Client: My target is an actinomycete SAV-6107-like HEPN domain-containing protein, possibly just one domain of it. The site is mostly helical, with loops alongside, and my binder is a nanobody.

Target: MIDPLVNDFRFDAVLAACKAARRDVLIGAHLALGLARHILVVGMVLRDQAKSTTHHRHGGTRYDAWAARLAAAPAPYDPAAIIAAIRYYTVALQDLLTEHGVQAHLDNGPLLTLLDAVDQHTLDATGHGIQGIK

Starting nanobody: QVQLQESGGGLVQPGGSLRLSCAASGSIFDIWLMGWYRQAPGKQREQVATITSSGTTKYADSVKGRFTISRDNAKNTVYLQMNSLKPEDTAVYYCNANAYLYSGRRESSWGQGTQVTVSS

Predicted structure:
């Protein structure tokens, strides 16, 4: 039941990256912050599916750590920070699913290819790869 | 902050091979680009090879077909297999990593360099 939720995350992540590449900070930030909500929804679904394994709880589960993990994400209020946040959330979702034994659609290849291309374009424009030579 | 540990340089005869390694450590959540650069005496540092987190590689024309870059994402380690070495490959080889840190910063970090000398 989580595959559509992961696909929705990836769709919004791609769109956020496109907005950041075009310097549309308002929409890019909106979409990037929304990625955190996608992760939390995945966590809520997995928690509900696992309720029968925690018979005596009144709140607080191992899935609460998902929210704590998201608190460290970069604040996405400029184009570079939006890209950083997308990368953070993408890695966080993949790690959290893996840590909880979930083998959903974990192929981030197309998204990472896009993010790498955006970062490569920025690096080429700034010359960071050759700094310190002259 | 990212720390890079390079190894594998040395002296080799023309036609020989070397394998360079560079391991990255630090408060890193993603290294989107790793690579090798080299600087010969009196010359500018030049890109040799790079590899992205998604596996896309780029090579300088002078090394295509002789050098192979690869990475182990689980170990944050990049490798450069150098075959058919020529005297003109003699240089200090530098590892570079472009990373995102948990602090939210982007950081481009360089190793200290490892000498590769190709001579008879």
């Amino acid at each position: 039941m989580i595959d559509p939720l992961v696909n929705d995350f990836r769709f919004d992540a791609v769109l956020a990256a496109c907005k950041a590449a075009r310097r549309d900070v308002l929409i890019g930030a909106h979409l990037a912050l929304g990625l955190a909500r996608h992760i939390l929804v995945v966590g809520m679904v997995l928690r509900d599916q696992a309720k029968s394994t925690t018979h005596h709880r009144h709140g607080g589960t191992r899935y609460d750590a998902w929210a704590a993990r998201l608190a460290a994400a970069p604040a996405p209020y400029d184009p570079a920070a939006i890209i950083a946040a997308i990368r953070y959330y993408t890695v966080a979702l993949q790690d959290l699913l893996t840590e909880h034994g979930v083998q959903a659609h974990l192929d981030n290849g197309p998204l990472l290819t896009l993010l790498d291309a955006v970062d490569q374009h920025t690096l080429d424009a700034t010359g960071h790869g050759i700094q310190g030579i002259k | 902050q990212v720390q890079l540990q390079e190894s594998g340089g040395g002296l080799v005869q023309p036609g020989g091979s070397l394998r360079l390694s560079c391991a990255a450590s630090g408060s890193i959540f993603d290294i989107w680009l790793m690579g090798w650069y080299r600087q010969a005496p009196g010359k500018q540092r030049e890109q040799v090879a790079t590899i992205t987190s998604s596996g896309t590689t780029k090579y300088a024309d002078s090394v295509k077909g002789r050098f192979t870059i690869s990475r182990d994402n689980a170990k944050n380690t990049v490798y450069l297999q150098m075959n058919s070495l020529k005297p003109e490959d003699t240089a200090v080889y530098y590892c570079n990593a472009n990373a995102y840190l948990y602090s939210g910063r982007r950081e481009s970090s360089w190793g200290q360099g490892t000498q590769v000398t190709v001579s008879s």

Consultant: Every structure and outcome here is a computed prediction, not an experimental finding. Numbering runs sequentially along each chain, without an antibody scheme. Each variant is compared with the parent, meaning the best design so far.

Client: Would ordering Y100L give me a better binder?

Consultant: No, a far worse one is predicted. In CDR3, Y100 lies against the target's A84, R87 and D119 and hydrogen-bonds to D119. Leucine lacks both ring and hydroxyl, and the variant has no reliable placement on the target.

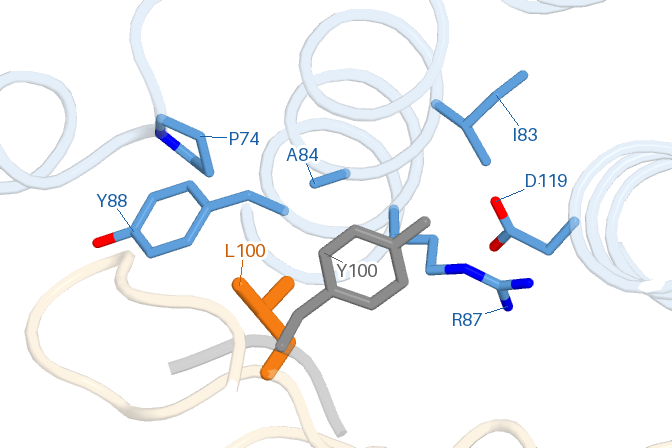
Y100L near target A84, R87 and D119, with the old side chain gray, the new one orange and target residues blue. Dashes in these pictures mark polar contacts in a single prediction; the text follows the consensus of the predictions, so the two can differ.

Client: Is W32M predicted to bind more weakly or more strongly?

Consultant: Much more weakly, by prediction. CDR1's W32 spans target R87, D119, Q120 and L123. Flexible methionine probably cannot replace that broad, flat surface, and no trustworthy complex emerges.

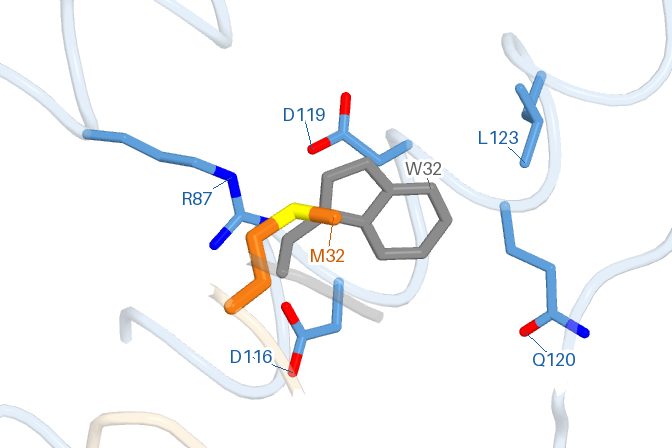
W32M with target R87, D116, D119, Q120 and L123.

Client: Is Y100W a favourable mutation?

Consultant: No, it is predicted to be very unfavourable. The binding arrangement becomes uncertain. Tryptophan is aromatic, but its bulk and differently placed donor may not suit tyrosine's spot by target R87 and D119.

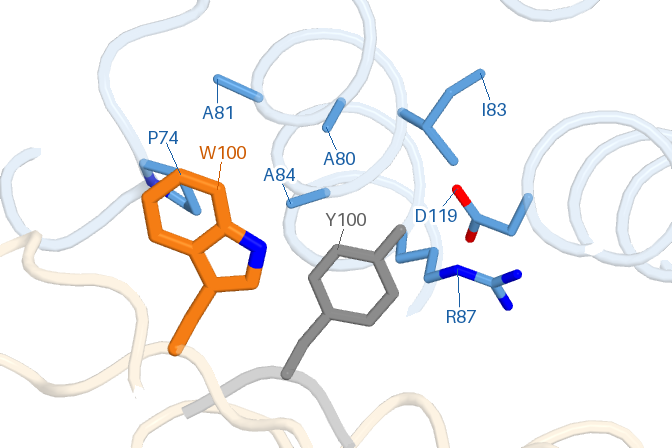
Y100W near target A84, R87 and D119.

Client: Would ordering R106H improve my binder?

Consultant: Yes, it is predicted to bind better. CDR3's R106 forms a salt bridge with target D119, whereas histidine makes no lasting contact. The binder's W32 gains packing against target D116, while S53 and the S54 backbone lose hydrogen bonds to it. These contacts don't clearly explain the gain, but the salt bridge appears dispensable. R106H joins the parent.

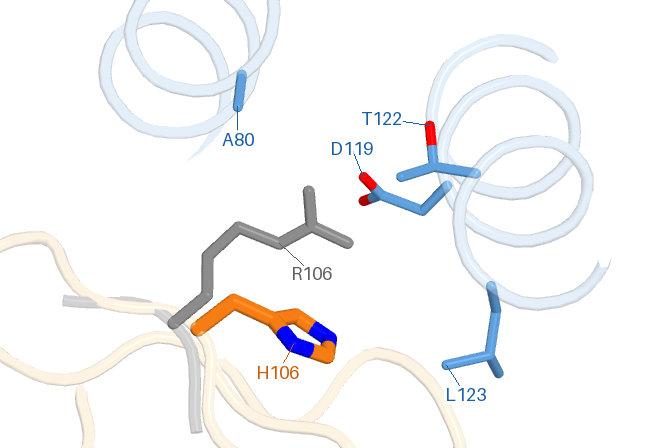
R106H near target D119, T122 and L123.

Client: Is Y100M expected to be weaker or stronger than this parent?

Consultant: Much weaker, most likely. The model finds no dependable fit. Methionine is flexible, but offers neither tyrosine's flat face against target R87 nor its hydrogen bond to D119.

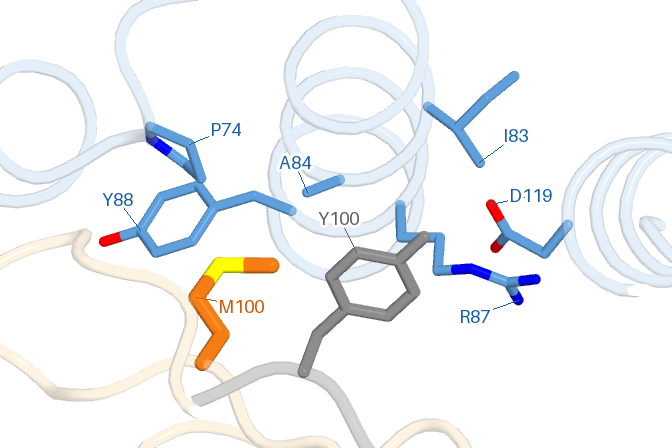
Y100M near target A84, R87 and D119.

Client: Does Y100I favour binding?

Consultant: No, the computed result is far worse. Placement is again unresolved. Isoleucine is short, branched and nonpolar, probably a poor substitute for a ring reaching from target A84 to D119.

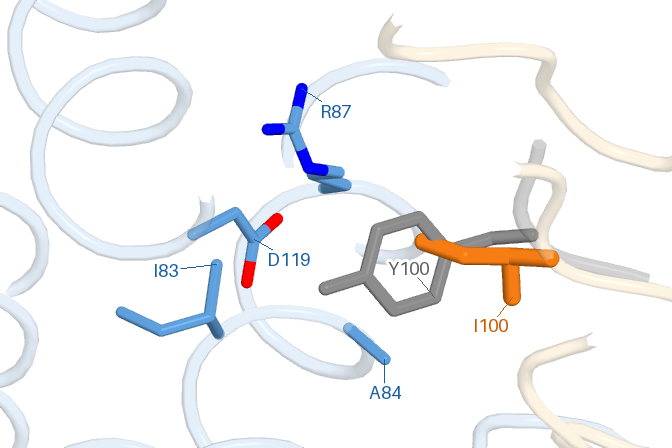
Y100I with target I83, A84, R87 and D119.

Client: Would I get a better binder with N98F?

Consultant: No, expect a much worse one. CDR3's N98 rests against target L123. Phenylalanine keeps that contact and adds I133, and the binder's S53 and S54 regain their lost bonds to target D116. However, the nanobody shifts position, suggesting that the ring fits only by disturbing the wider interface.

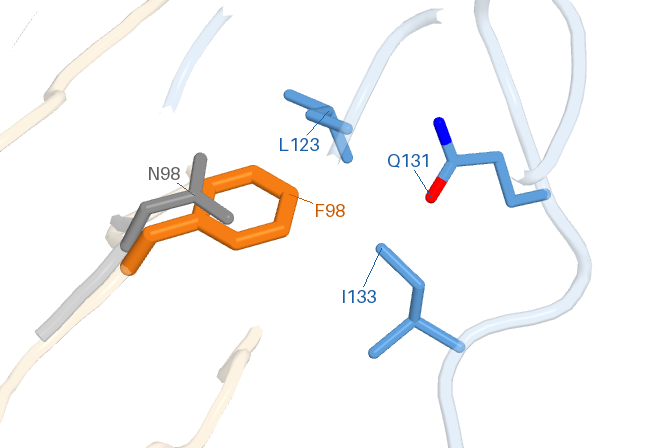
N98F with target L123, Q131 and I133.

Client: Would Y100F weaken or strengthen the modelled binding?

Consultant: It is predicted to weaken it greatly. Removing just the hydroxyl leaves no convincing bound arrangement. That points to the hydrogen bond with target D119 as important, consistent with the other replacements here.

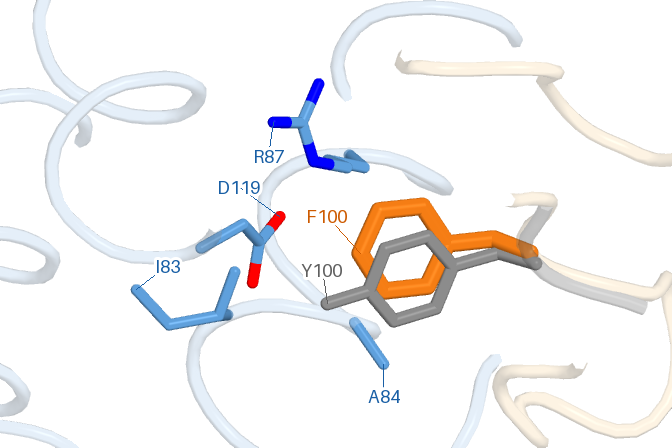
Y100F, overlaid on the parent's pose, with target I83, A84, R87 and D119.

Client: Is D30W favourable?

Consultant: No, it is strongly unfavourable in the model. CDR1's D30 forms a salt bridge with target R87. Tryptophan instead lies against R87, V91 and L112. The serine bonds to target D116 return, but the binder's W32 loses contact with R87 and D116, and its Y102 with target Y88. The extra surface apparently cannot repay the lost charge pairing and packing.

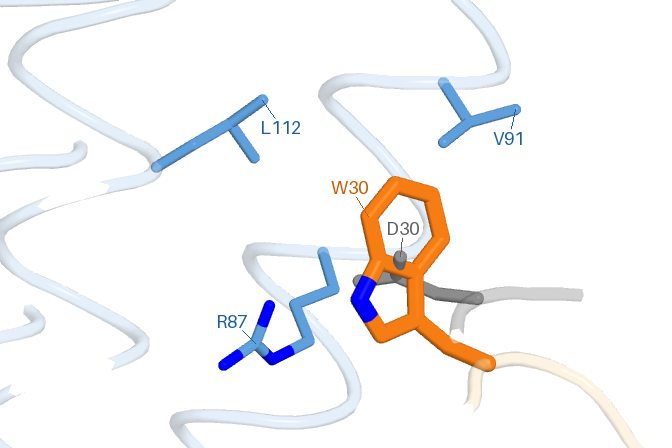
D30W with target R87, V91 and L112.

Client: Would ordering D30G get me a better binder?

Consultant: No, a worse one is expected, though the drop is smaller. Glycine gives up the salt bridge and has no consistent contact. The binder's S53 and S54 gain hydrogen bonds to target D116, while its Y100 loses packing against D119. Both replacements suggest that the negative charge beside target R87 matters.

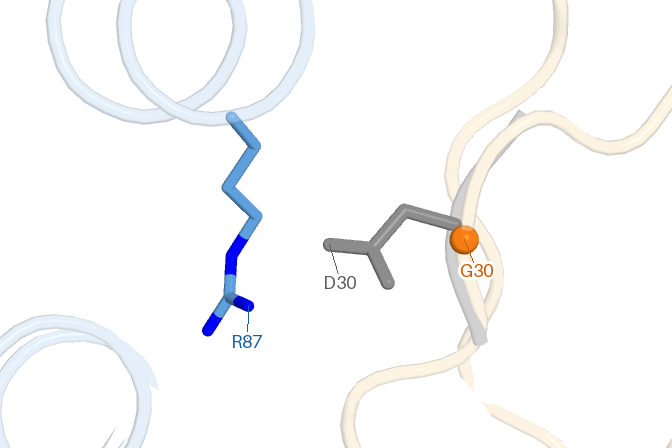
D30G beside target R87.

Client: Would L33F come out weaker or stronger?

Consultant: Far weaker, according to the prediction. CDR1's L33 only grazes target Q120 and L123, and phenylalanine just brushes Q120. The serine bonds to target D116 reappear. These contacts don't explain so large a loss.

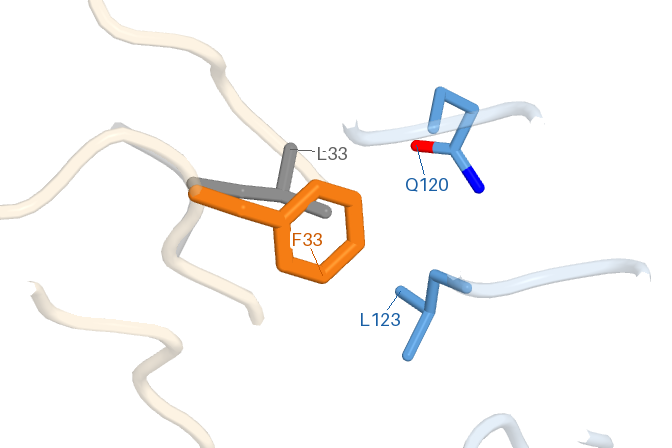
L33F with target Q120 and L123.

Client: Is F29Y good for binding?

Consultant: Yes, it is predicted to be favourable. CDR1's F29 sits against target R87 and Y88. Tyrosine preserves both contacts and adds a hydrogen bond to the target backbone at A84, which probably anchors the ring. The parent now carries F29Y+R106H.

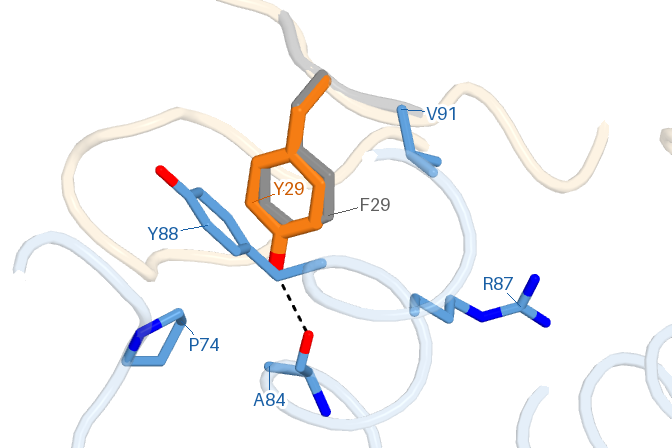
F29Y near target A84, R87 and Y88.

Client: Would Y29I give me a better binder still?

Consultant: No, a much worse one in the model. Isoleucine touches target P74, A84, R87 and Y88, but loses the backbone hydrogen bond. The binder's Y100 picks up target I83, while W32 loses target D116. Since phenylalanine also lacks the hydroxyl, the ring itself may matter too.

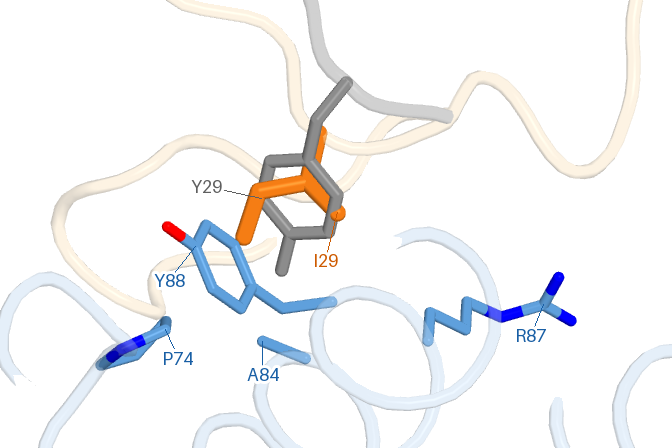
Y29I with target P74, A84, R87 and Y88.

Client: Is W32F expected to bind more weakly or more strongly?

Consultant: Much more weakly, the model predicts. Tryptophan covers target R87, D116, D119, Q120 and L123, whereas phenylalanine retains only D119. Together with the methionine result, this suggests the position needs the full double ring.

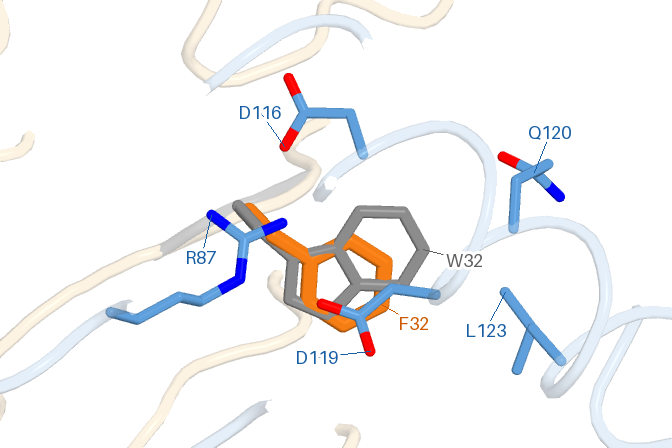
W32F with target R87, D116, D119, Q120 and L123.

Client: Is S54L a favourable mutation?

Consultant: Yes, the prediction is favourable. CDR2's S54 touches target L112 and hydrogen-bonds to D116. Leucine gives up that bond and nestles against G109, L112 and T113. The binder's N98 gains packing with target L123, while T52 loses packing with D116. Covering this largely nonpolar patch seems worth more than the serine's bond, and S54L is kept.

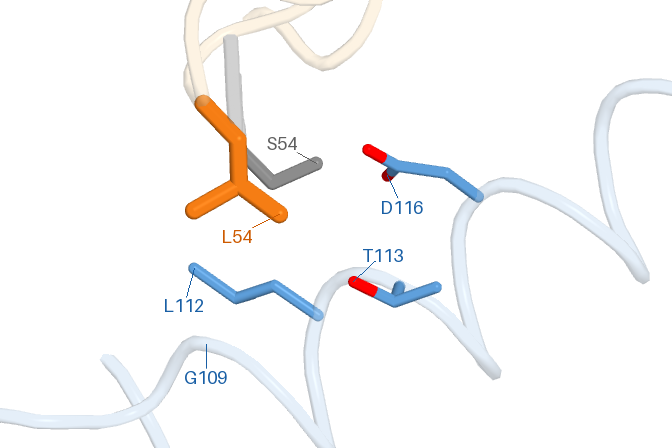
S54L with target G109, L112, T113 and D116.

Client: Which design is best overall?

Consultant: F29Y+S54L+R106H, which is predicted to bind far better than the starting nanobody, with a confidently modelled interface.

Final nanobody: QVQLQESGGGLVQPGGSLRLSCAASGSIYDIWLMGWYRQAPGKQREQVATITSLGTTKYADSVKGRFTISRDNAKNTVYLQMNSLKPEDTAVYYCNANAYLYSGRHESSWGQGTQVTVSS

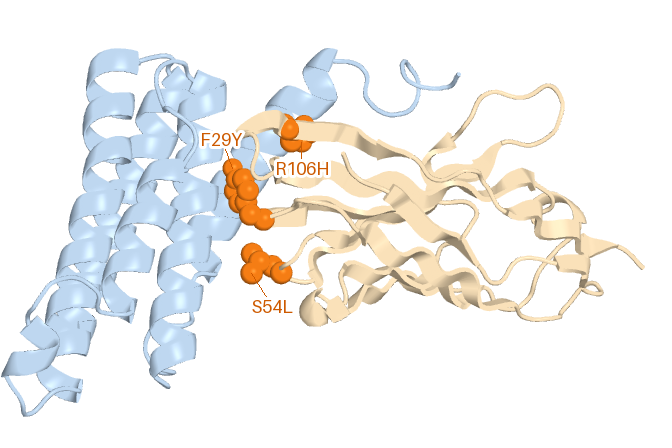
The final complex, with the target pale blue, the binder pale orange and the mutated side chains as orange spheres.

Client: What does this target want from a binder?

Consultant: The predictions favour aromatic side chains around the target's R87 and D119, held by well-placed polar bonds. On the binder, that means tyrosine at 29 reaching the target's A84 backbone, tryptophan at 32 for broad coverage, and tyrosine at 100 bonding to D119. Aspartate at 30 pairs with target R87, and leucine at 54 covers the patch around target L112. Histidine is preferred to arginine at 106, for unclear reasons.

The predictions argue against replacing the binder's Y100 or D30, shrinking W32, swapping the ring at 29 for isoleucine, or putting phenylalanine at 33 or 98. Extra contacts alone are a poor guide: the serine bonds to target D116 return in several variants that are predicted to bind worse.